Side-chain substitutions in a nanobody against an HPt domain-containing protein

The target is an HPt domain-containing protein from Eubacteriales, possibly represented here by a single domain: MNLEELAGTIQMDLQGTLARFGGSRALLVRFLKKFPQDTTFETLKEAVAAGDDATVERAAHTLKGVAANLGLEPVRAGSDALVTAVRTGRQAEIPALFETLRADYEAAGTAIAALAE

The starting binder is a nanobody, numbered sequentially rather than by an antibody scheme: QVQLQESGGGLVQAGGSLRLSCAASGTVKGFYVMGWYRQAPGKQREWVAGIDTEGGRLYADFVKGRFTISRDNAKNTVFLQMNSLKPEDTAVYYCNREYIDDYGLQSPWGKGTQVTVSS

The two are predicted to dock like this:
Amino acid sequence: MNLEELAGTIQMDLQGTLARFGGSRALLVRFLKKFPQDTTFETLKEAVAAGDDATVERAAHTLKGVAANLGLEPVRAGSDALVTAVRTGRQAEIPALFETLRADYEAAGTAIAALAE
Amino acid sequence: QVQLQESGGGLVQAGGSLRLSCAASGTVKGFYVMGWYRQAPGKQREWVAGIDTEGGRLYADFVKGRFTISRDNAKNTVFLQMNSLKPEDTAVYYCNREYIDDYGLQSPWGKGTQVTVSS
Repeated sequence: MNLEELAGTIQMDLQGTLARFGGSRALLVRFLKKFPQDTTFETLKEAVAAGDDATVERAAHTLKGVAANLGLEPVRAGSDALVTAVRTGRQAEIPALFETLRADYEAAGTAIAALAE
Repeated sequence: QVQLQESGGGLVQAGGSLRLSCAASGTVKGFYVMGWYRQAPGKQREWVAGIDTEGGRLYADFVKGRFTISRDNAKNTVFLQMNSLKPEDTAVYYCNREYIDDYGLQSPWGKGTQVTVSS
């Protein structure tokens, strides 16, 4: 799988994402390969299970920013939805929103693992 | 707060060589790539080369084979050895350290050093 195939799989704006990395495919690939190793998602998962809404908001906000910069749009959107749910008092929605995000996060991780550039 | 200081630019004839240096201060926890971008007049900045926290060296396709990135033992200074220079390499070269923190992708830049390659 190359970057073009990855972008099609996970709805990445490849041109816009590359521009953030100076047009460098190598630099983007290097940061994409590090993404699954970040512990932020596990922190978020634990916070959701514990009902720790403050930690849900912080971890989701971090994941949103990382995903936005890497062009991982489904992950960015799911993370944003969690941040918004905490901020607007819709905590009852958090478990369902997290399951949507988890699926998108795992799909991104699978696609990144298949990246051969 | 990361601060970056470039040096080593200058005027050189085509086919010649220059060595750029960048000293970094400030602490970045975790993974980063430190290296170089360049910007020619009327063009967007483009990435040139970098070295990651694990010692991996990365090059843009257009400079592979002519430029070599390295780092000092303390990991505070990176060097760009530029050989076989061409007029199209004329640009301001910016040192850069790219990393992701809680605020997103961070990419602090130095002031740049001019490289001019005459034909």

All structures and binding changes described here are computational predictions, not experimental observations.

For this binder, changing isoleucine 100 to leucine in CDR3 is predicted to hinder binding severely. In the starting design, which serves as the first template, Ile100 rests against target Phe31, Val66 and Leu70, a hydrophobic patch on the helices. The variant cannot be placed reliably on the target. Leucine has the same size but branches farther from the backbone, so shape seems to matter here.

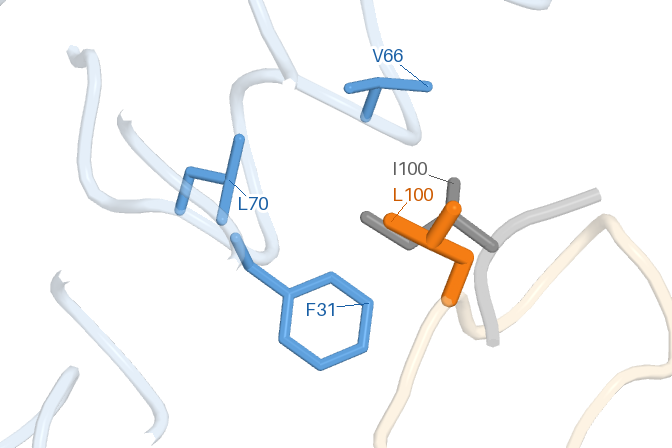
Isoleucine 100 to leucine, overlaid on the template's pose near target Phe31, Val66 and Leu70, with the old side chain gray, the new one orange and target residues blue. Each close-up shows one of several predicted models, with close polar atoms joined by dashes; the text goes by what most predictions agree on, which may be fewer bonds.

The net result of leucine 58 to isoleucine, in CDR2, is essentially unaffected predicted binding. Leu58 lies against target Arg30, and isoleucine also reaches target Ala26 and Leu27. The wider contact brings no evident benefit, and the template keeps leucine.

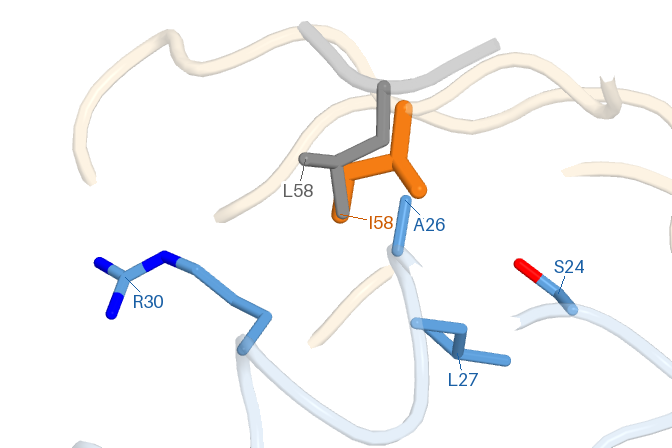
Leucine 58 to isoleucine, with target Ser24, Ala26, Leu27 and Arg30.

If phenylalanine 31 to tyrosine and glutamate 54 to valine are made together, the binder is expected to bind much worse. The binder's Phe31, in CDR1, normally meets target Arg30, Phe31 and Lys34, while Glu54, in CDR2, forms salt bridges with that arginine and lysine. No dependable complex emerges for the variant. Either the added hydroxyl or the lost negative charge could be responsible.

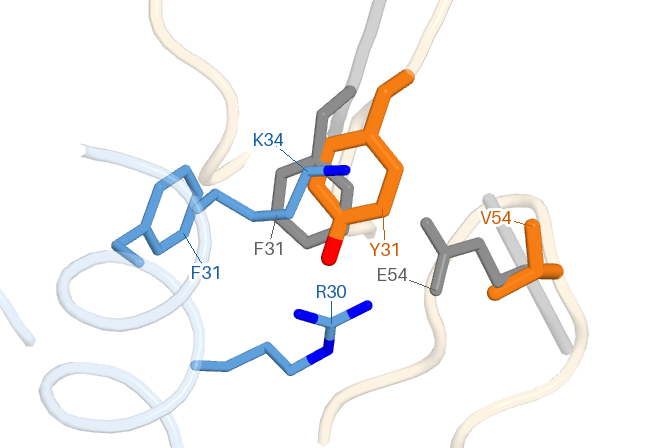
Phenylalanine 31 to tyrosine and glutamate 54 to valine, overlaid on the template's pose with target Arg30, Phe31 and Lys34.

With phenylalanine 31 to isoleucine alone, predicted binding goes down sharply, and the binder's placement is again uncertain. A flat ring can lie against both target Phe31 and the aliphatic stems of target Arg30 and Lys34. A shorter, branched side chain probably cannot cover that surface.

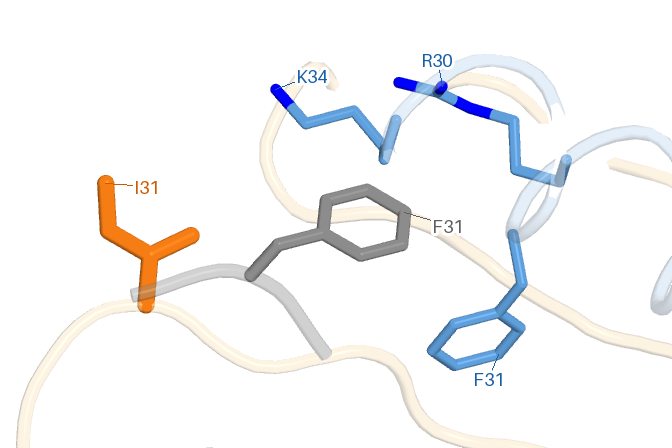
Phenylalanine 31 to isoleucine, overlaid on the template's pose with target Arg30, Phe31 and Lys34.

Introduced into the binder, isoleucine 100 to phenylalanine gives an improved predicted affinity. The ring keeps the contacts with target Phe31, Val66 and Leu70 and extends to target Asn69, suggesting that it fills the patch more completely. This variant becomes the template.

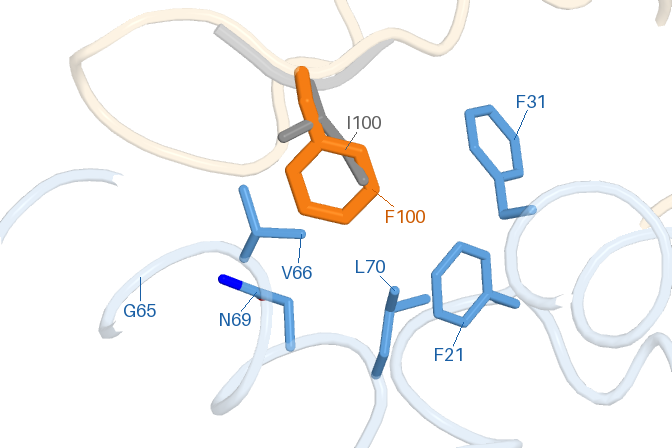
Isoleucine 100 to phenylalanine, with target Phe21, Phe31, Gly65, Val66, Asn69 and Leu70.

Leucine 105 to tyrosine, in CDR3, leaves computed affinity greatly diminished relative to the template. Leu105 sits against target Phe21 and Asn69, whereas the variant has no reliable bound position. The longer, more polar tyrosine may not fit between these residues.

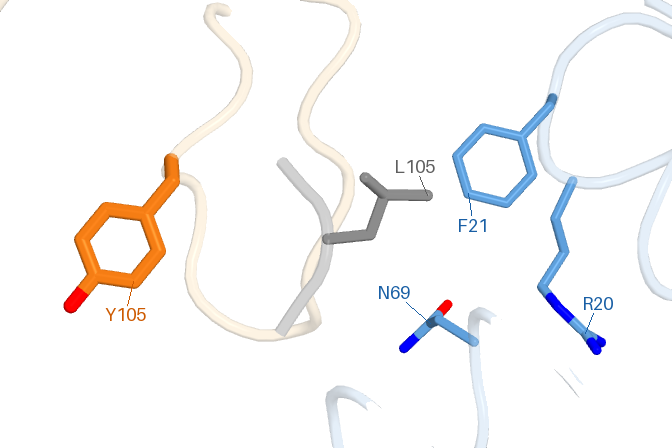
Leucine 105 to tyrosine, overlaid on the template's pose with target Arg20, Phe21 and Asn69.

The pairing of phenylalanine 31 to asparagine with aspartate 52 to asparagine is predicted to hinder binding severely. It removes both the ring facing target Arg30, Phe31 and Lys34 and the CDR2 charge that forms a salt bridge with Arg30. The modelled complex is too uncertain to interpret, and the effects of the substitutions cannot be separated.

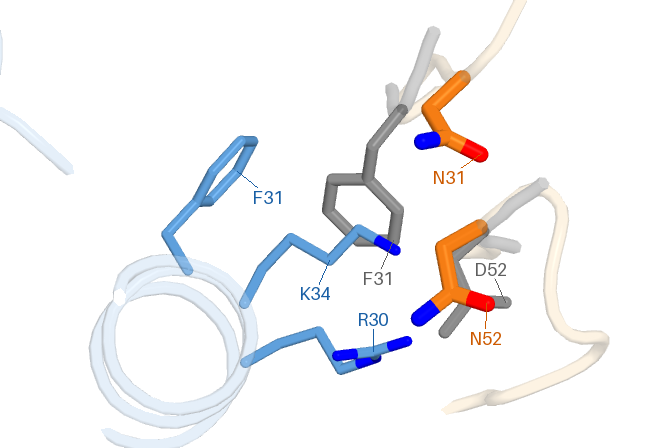
Phenylalanine 31 to asparagine and aspartate 52 to asparagine, overlaid on the template's pose with target Arg30, Phe31 and Lys34.

The result of glutamate 98 to methionine, in CDR3, is improved predicted binding. Glu98 touches target Phe31 without forming a salt bridge, while methionine contacts target Phe21, Leu27 and Phe31. A flexible nonpolar chain likely suits this hydrophobic cluster better than a carboxylate, which is costly to bury. Binder Trp47 also gains contact with target Gly22, and binder Leu58 with target Leu27. The template takes on Met98 alongside Phe100.

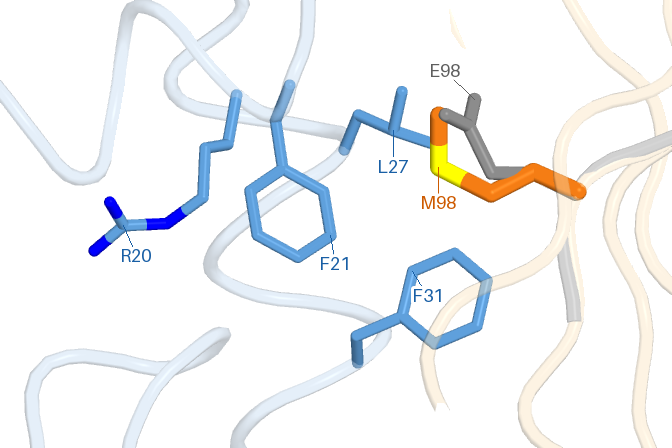
Glutamate 98 to methionine, with target Arg20, Phe21, Leu27 and Phe31.

If lysine 29 is changed to proline in CDR1, the binder is expected to bind about equally well. Neither residue makes lasting contact with the target, and the loop apparently tolerates proline's rigidity. The template is unchanged.

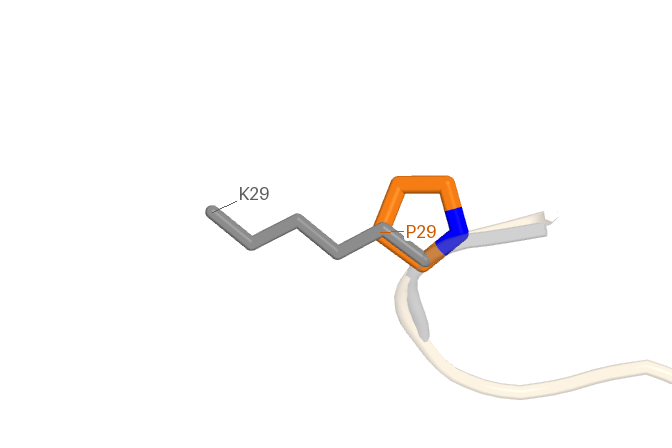
Lysine 29 to proline, with no target residue close enough to be drawn.

When leucine 105 to tyrosine is made in the Met98 template, predicted binding goes down sharply. Tyrosine gives up leucine's contacts with target Phe21 and Asn69 and finds no steady partner. Binder Phe100 trades target Asn69 for Lys34, and binder Tyr37 leaves target Gly22. These shifts suggest that a poor fit at position 105 disturbs the wider interface.

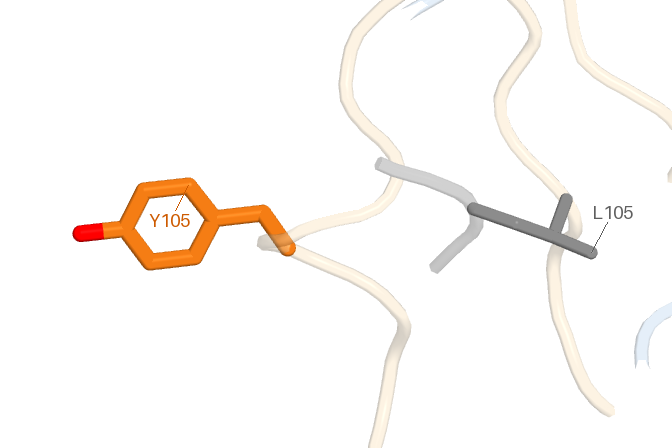
Leucine 105 to tyrosine, with the earlier binder overlaid on the variant's pose and no target residue close enough to be drawn.

Introducing methionine 98 to leucine gives a predicted affinity that is roughly conserved. Leucine meets the same target residues, Phe21, Leu27 and Phe31, so the sulfur appears dispensable. Methionine remains in the template.

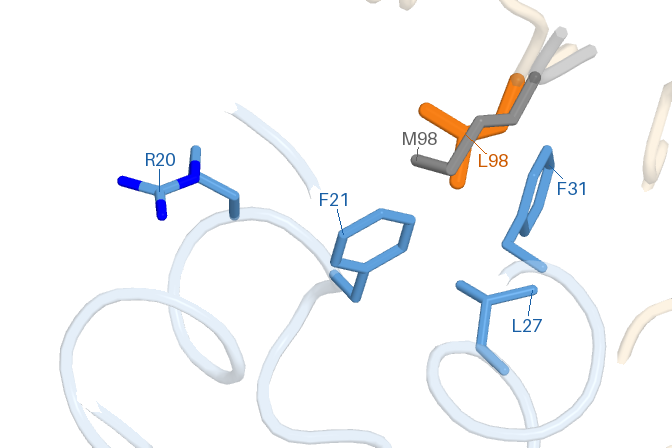
Methionine 98 to leucine, with target Arg20, Phe21, Leu27 and Phe31.

After leucine 58 to tryptophan, computed affinity falls far below that of the template. Tryptophan keeps leucine's contact with target Arg30 but loses target Leu27. Framework residues Tyr37 and Trp47 of the binder also part from target Gly22, breaking the backbone hydrogen bond made by Trp47. Since isoleucine is tolerated here, the indole is probably too bulky for the binder to seat as before.

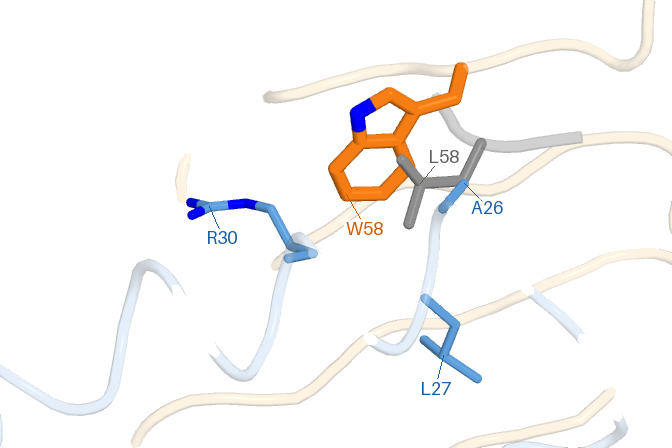
Leucine 58 to tryptophan, with target Ala26, Leu27 and Arg30.

For this binder, phenylalanine 100 to leucine is predicted to hinder binding. Leucine still touches target Phe31, Val66 and Leu70 but falls short of Asn69, which is consistent with a site that rewards the ring's greater reach. The template retains phenylalanine.

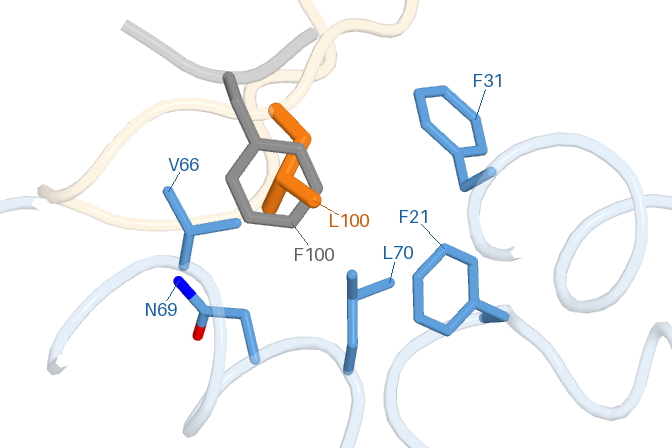
Phenylalanine 100 to leucine, with target Phe21, Phe31, Val66, Asn69 and Leu70.

The net effect of aspartate 52 to glutamate is poorer predicted binding. Its salt bridge with target Arg30 survives, but binder Glu54 loses its bridges to target Arg30 and Lys34, and binder Leu58 loses target Leu27. A new backbone hydrogen bond from binder Asp102 to target Thr62, and a contact between binder Leu105 and target Phe31, do not make up the difference. The extra methylene seems to upset the spacing of the charge network, and the template keeps aspartate.

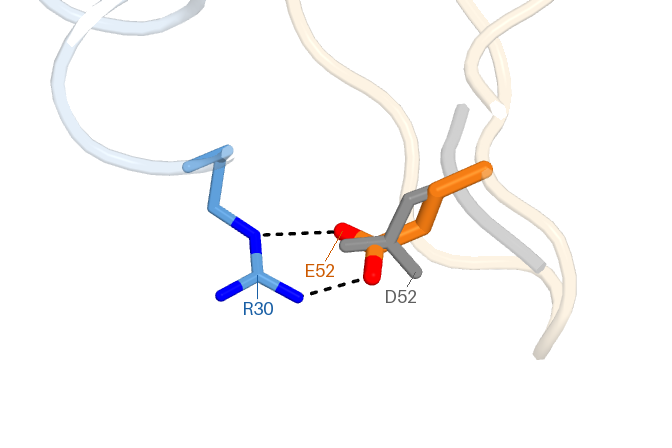
Aspartate 52 to glutamate, with target Arg30.

If tyrosine 99 is changed to phenylalanine in CDR3, the binder is expected to bind much worse. Tyr99 only grazes target Phe31, yet without its hydroxyl no trustworthy complex is obtained. The contacts do not explain this, although the hydroxyl might help shape the binder's own loop.

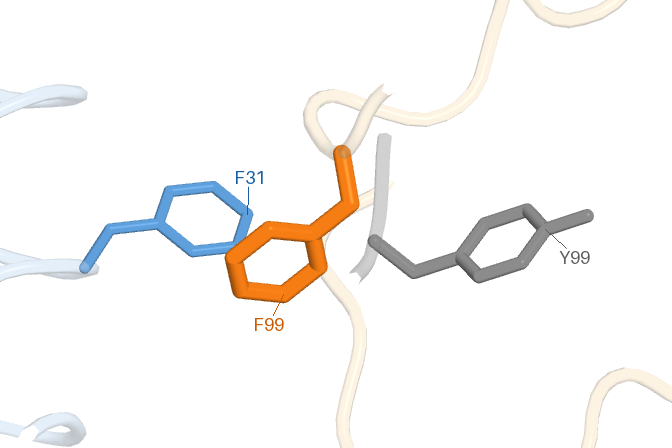
Tyrosine 99 to phenylalanine, overlaid on the template's pose with target Phe31.

With phenylalanine 31 to leucine, predicted binding drops steeply. The ring that spans target Arg30, Phe31 and Lys34 is gone, and the variant cannot be positioned with confidence. Together with the isoleucine result, this suggests that hydrophobicity alone is insufficient at this position.

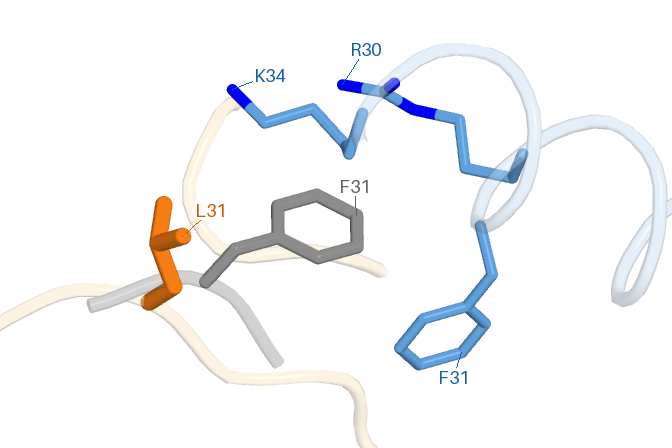
Phenylalanine 31 to leucine, overlaid on the template's pose with target Arg30, Phe31 and Lys34.

Introduced together in CDR1, lysine 29 to proline and methionine 34 to threonine give an improved predicted affinity. Neither position touches the target steadily before or after. Binder Tyr37 and Trp47 even lose their contacts with target Gly22, including the backbone hydrogen bond, so the contacts do not account for the gain. Proline alone is neutral in the same template, which points to Thr34 or to the combination, perhaps acting through loop conformation. Both substitutions enter the template.

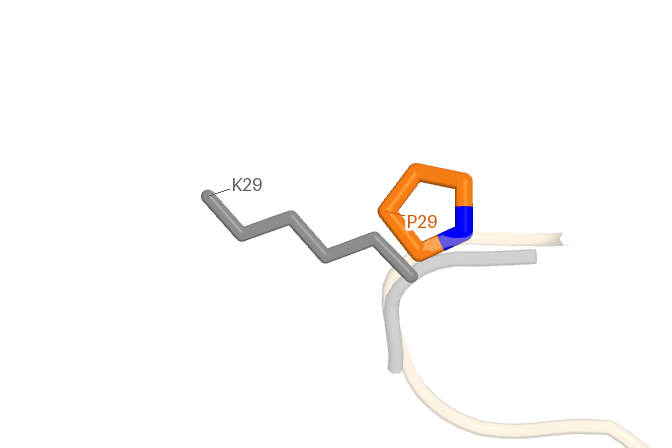
The lysine 29 to proline substitution, with no target residue close enough to be drawn.

Phenylalanine 100 to isoleucine leaves computed affinity diminished against this template. Isoleucine holds target Phe31, Val66 and Leu70 but loses Asn69, and a new contact between binder Leu105 and target Arg20 does not compensate. The ring's reach again appears to matter, and phenylalanine stays.

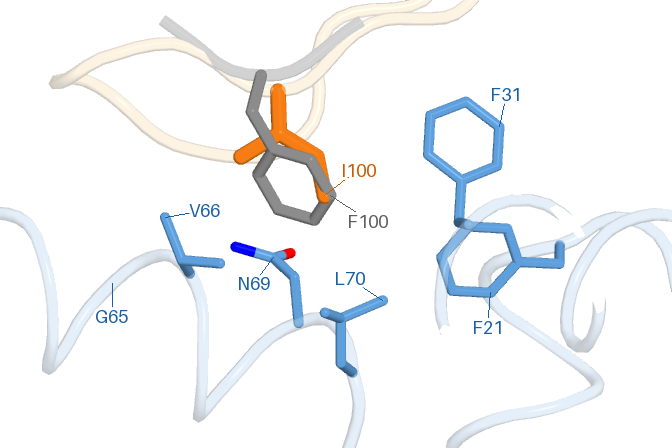
Phenylalanine 100 to isoleucine, with target Phe21, Phe31, Gly65, Val66, Asn69 and Leu70.

For this binder, methionine 98 to isoleucine is predicted to hinder binding. Both residues touch target Phe21, Leu27 and Phe31, so the contacts alone do not explain the loss. Because leucine is tolerated, branching next to the backbone may be the difficulty. Methionine is retained.

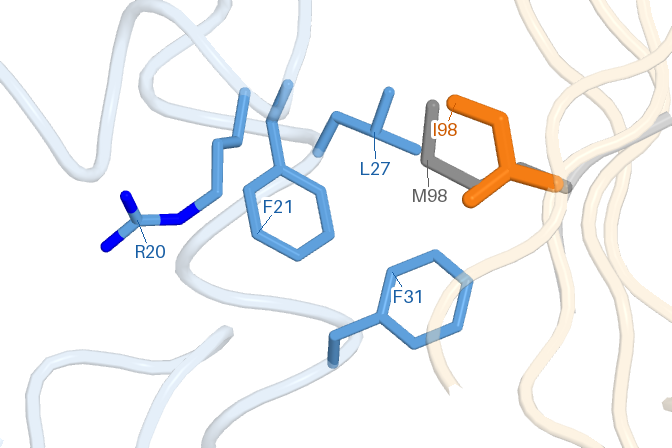
Methionine 98 to isoleucine, with target Arg20, Phe21, Leu27 and Phe31.

The best design overall carries Pro29, Thr34, Met98 and Phe100. Its interface is modelled with confidence, and it is predicted to bind far better than the starting nanobody.

Its sequence is: QVQLQESGGGLVQAGGSLRLSCAASGTVPGFYVTGWYRQAPGKQREWVAGIDTEGGRLYADFVKGRFTISRDNAKNTVFLQMNSLKPEDTAVYYCNRMYFDDYGLQSPWGKGTQVTVSS

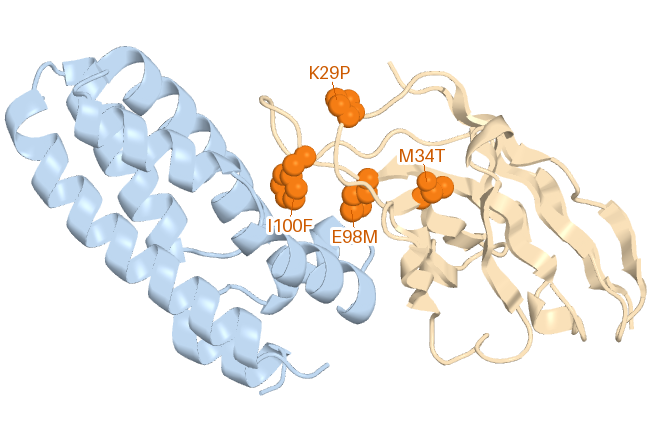
The whole final complex, with the target pale blue, the binder pale orange and side chains that differ from the start shown as orange spheres.

The predictions favor a binder that surrounds target Phe31 and its hydrophobic neighbors with closely fitting nonpolar side chains. At binder position 100 they prefer phenylalanine, spanning target Phe31, Val66, Asn69 and Leu70, over leucine or isoleucine. At position 98 they prefer methionine or leucine, facing target Phe21, Leu27 and Phe31, over glutamate or isoleucine. Position 31 is best left as phenylalanine, since every variant that replaces it fares much worse. Binder Val33, never varied, also lies against target Leu27 and Phe31.

Beside this patch, the predictions favor the short Asp52 and the longer Glu54 as acidic partners for target Arg30 and Lys34. Medium aliphatic side chains suit the flanks, with leucine or isoleucine at binder position 58 and leucine at 105. Pro29 with Thr34 is favored despite making no steady contact, and the hydrogen bond to target Gly22 appears dispensable in that setting. The changes to avoid include tryptophan at binder position 58, tyrosine at 105, a longer acid at 52 and removal of the hydroxyl from Tyr99.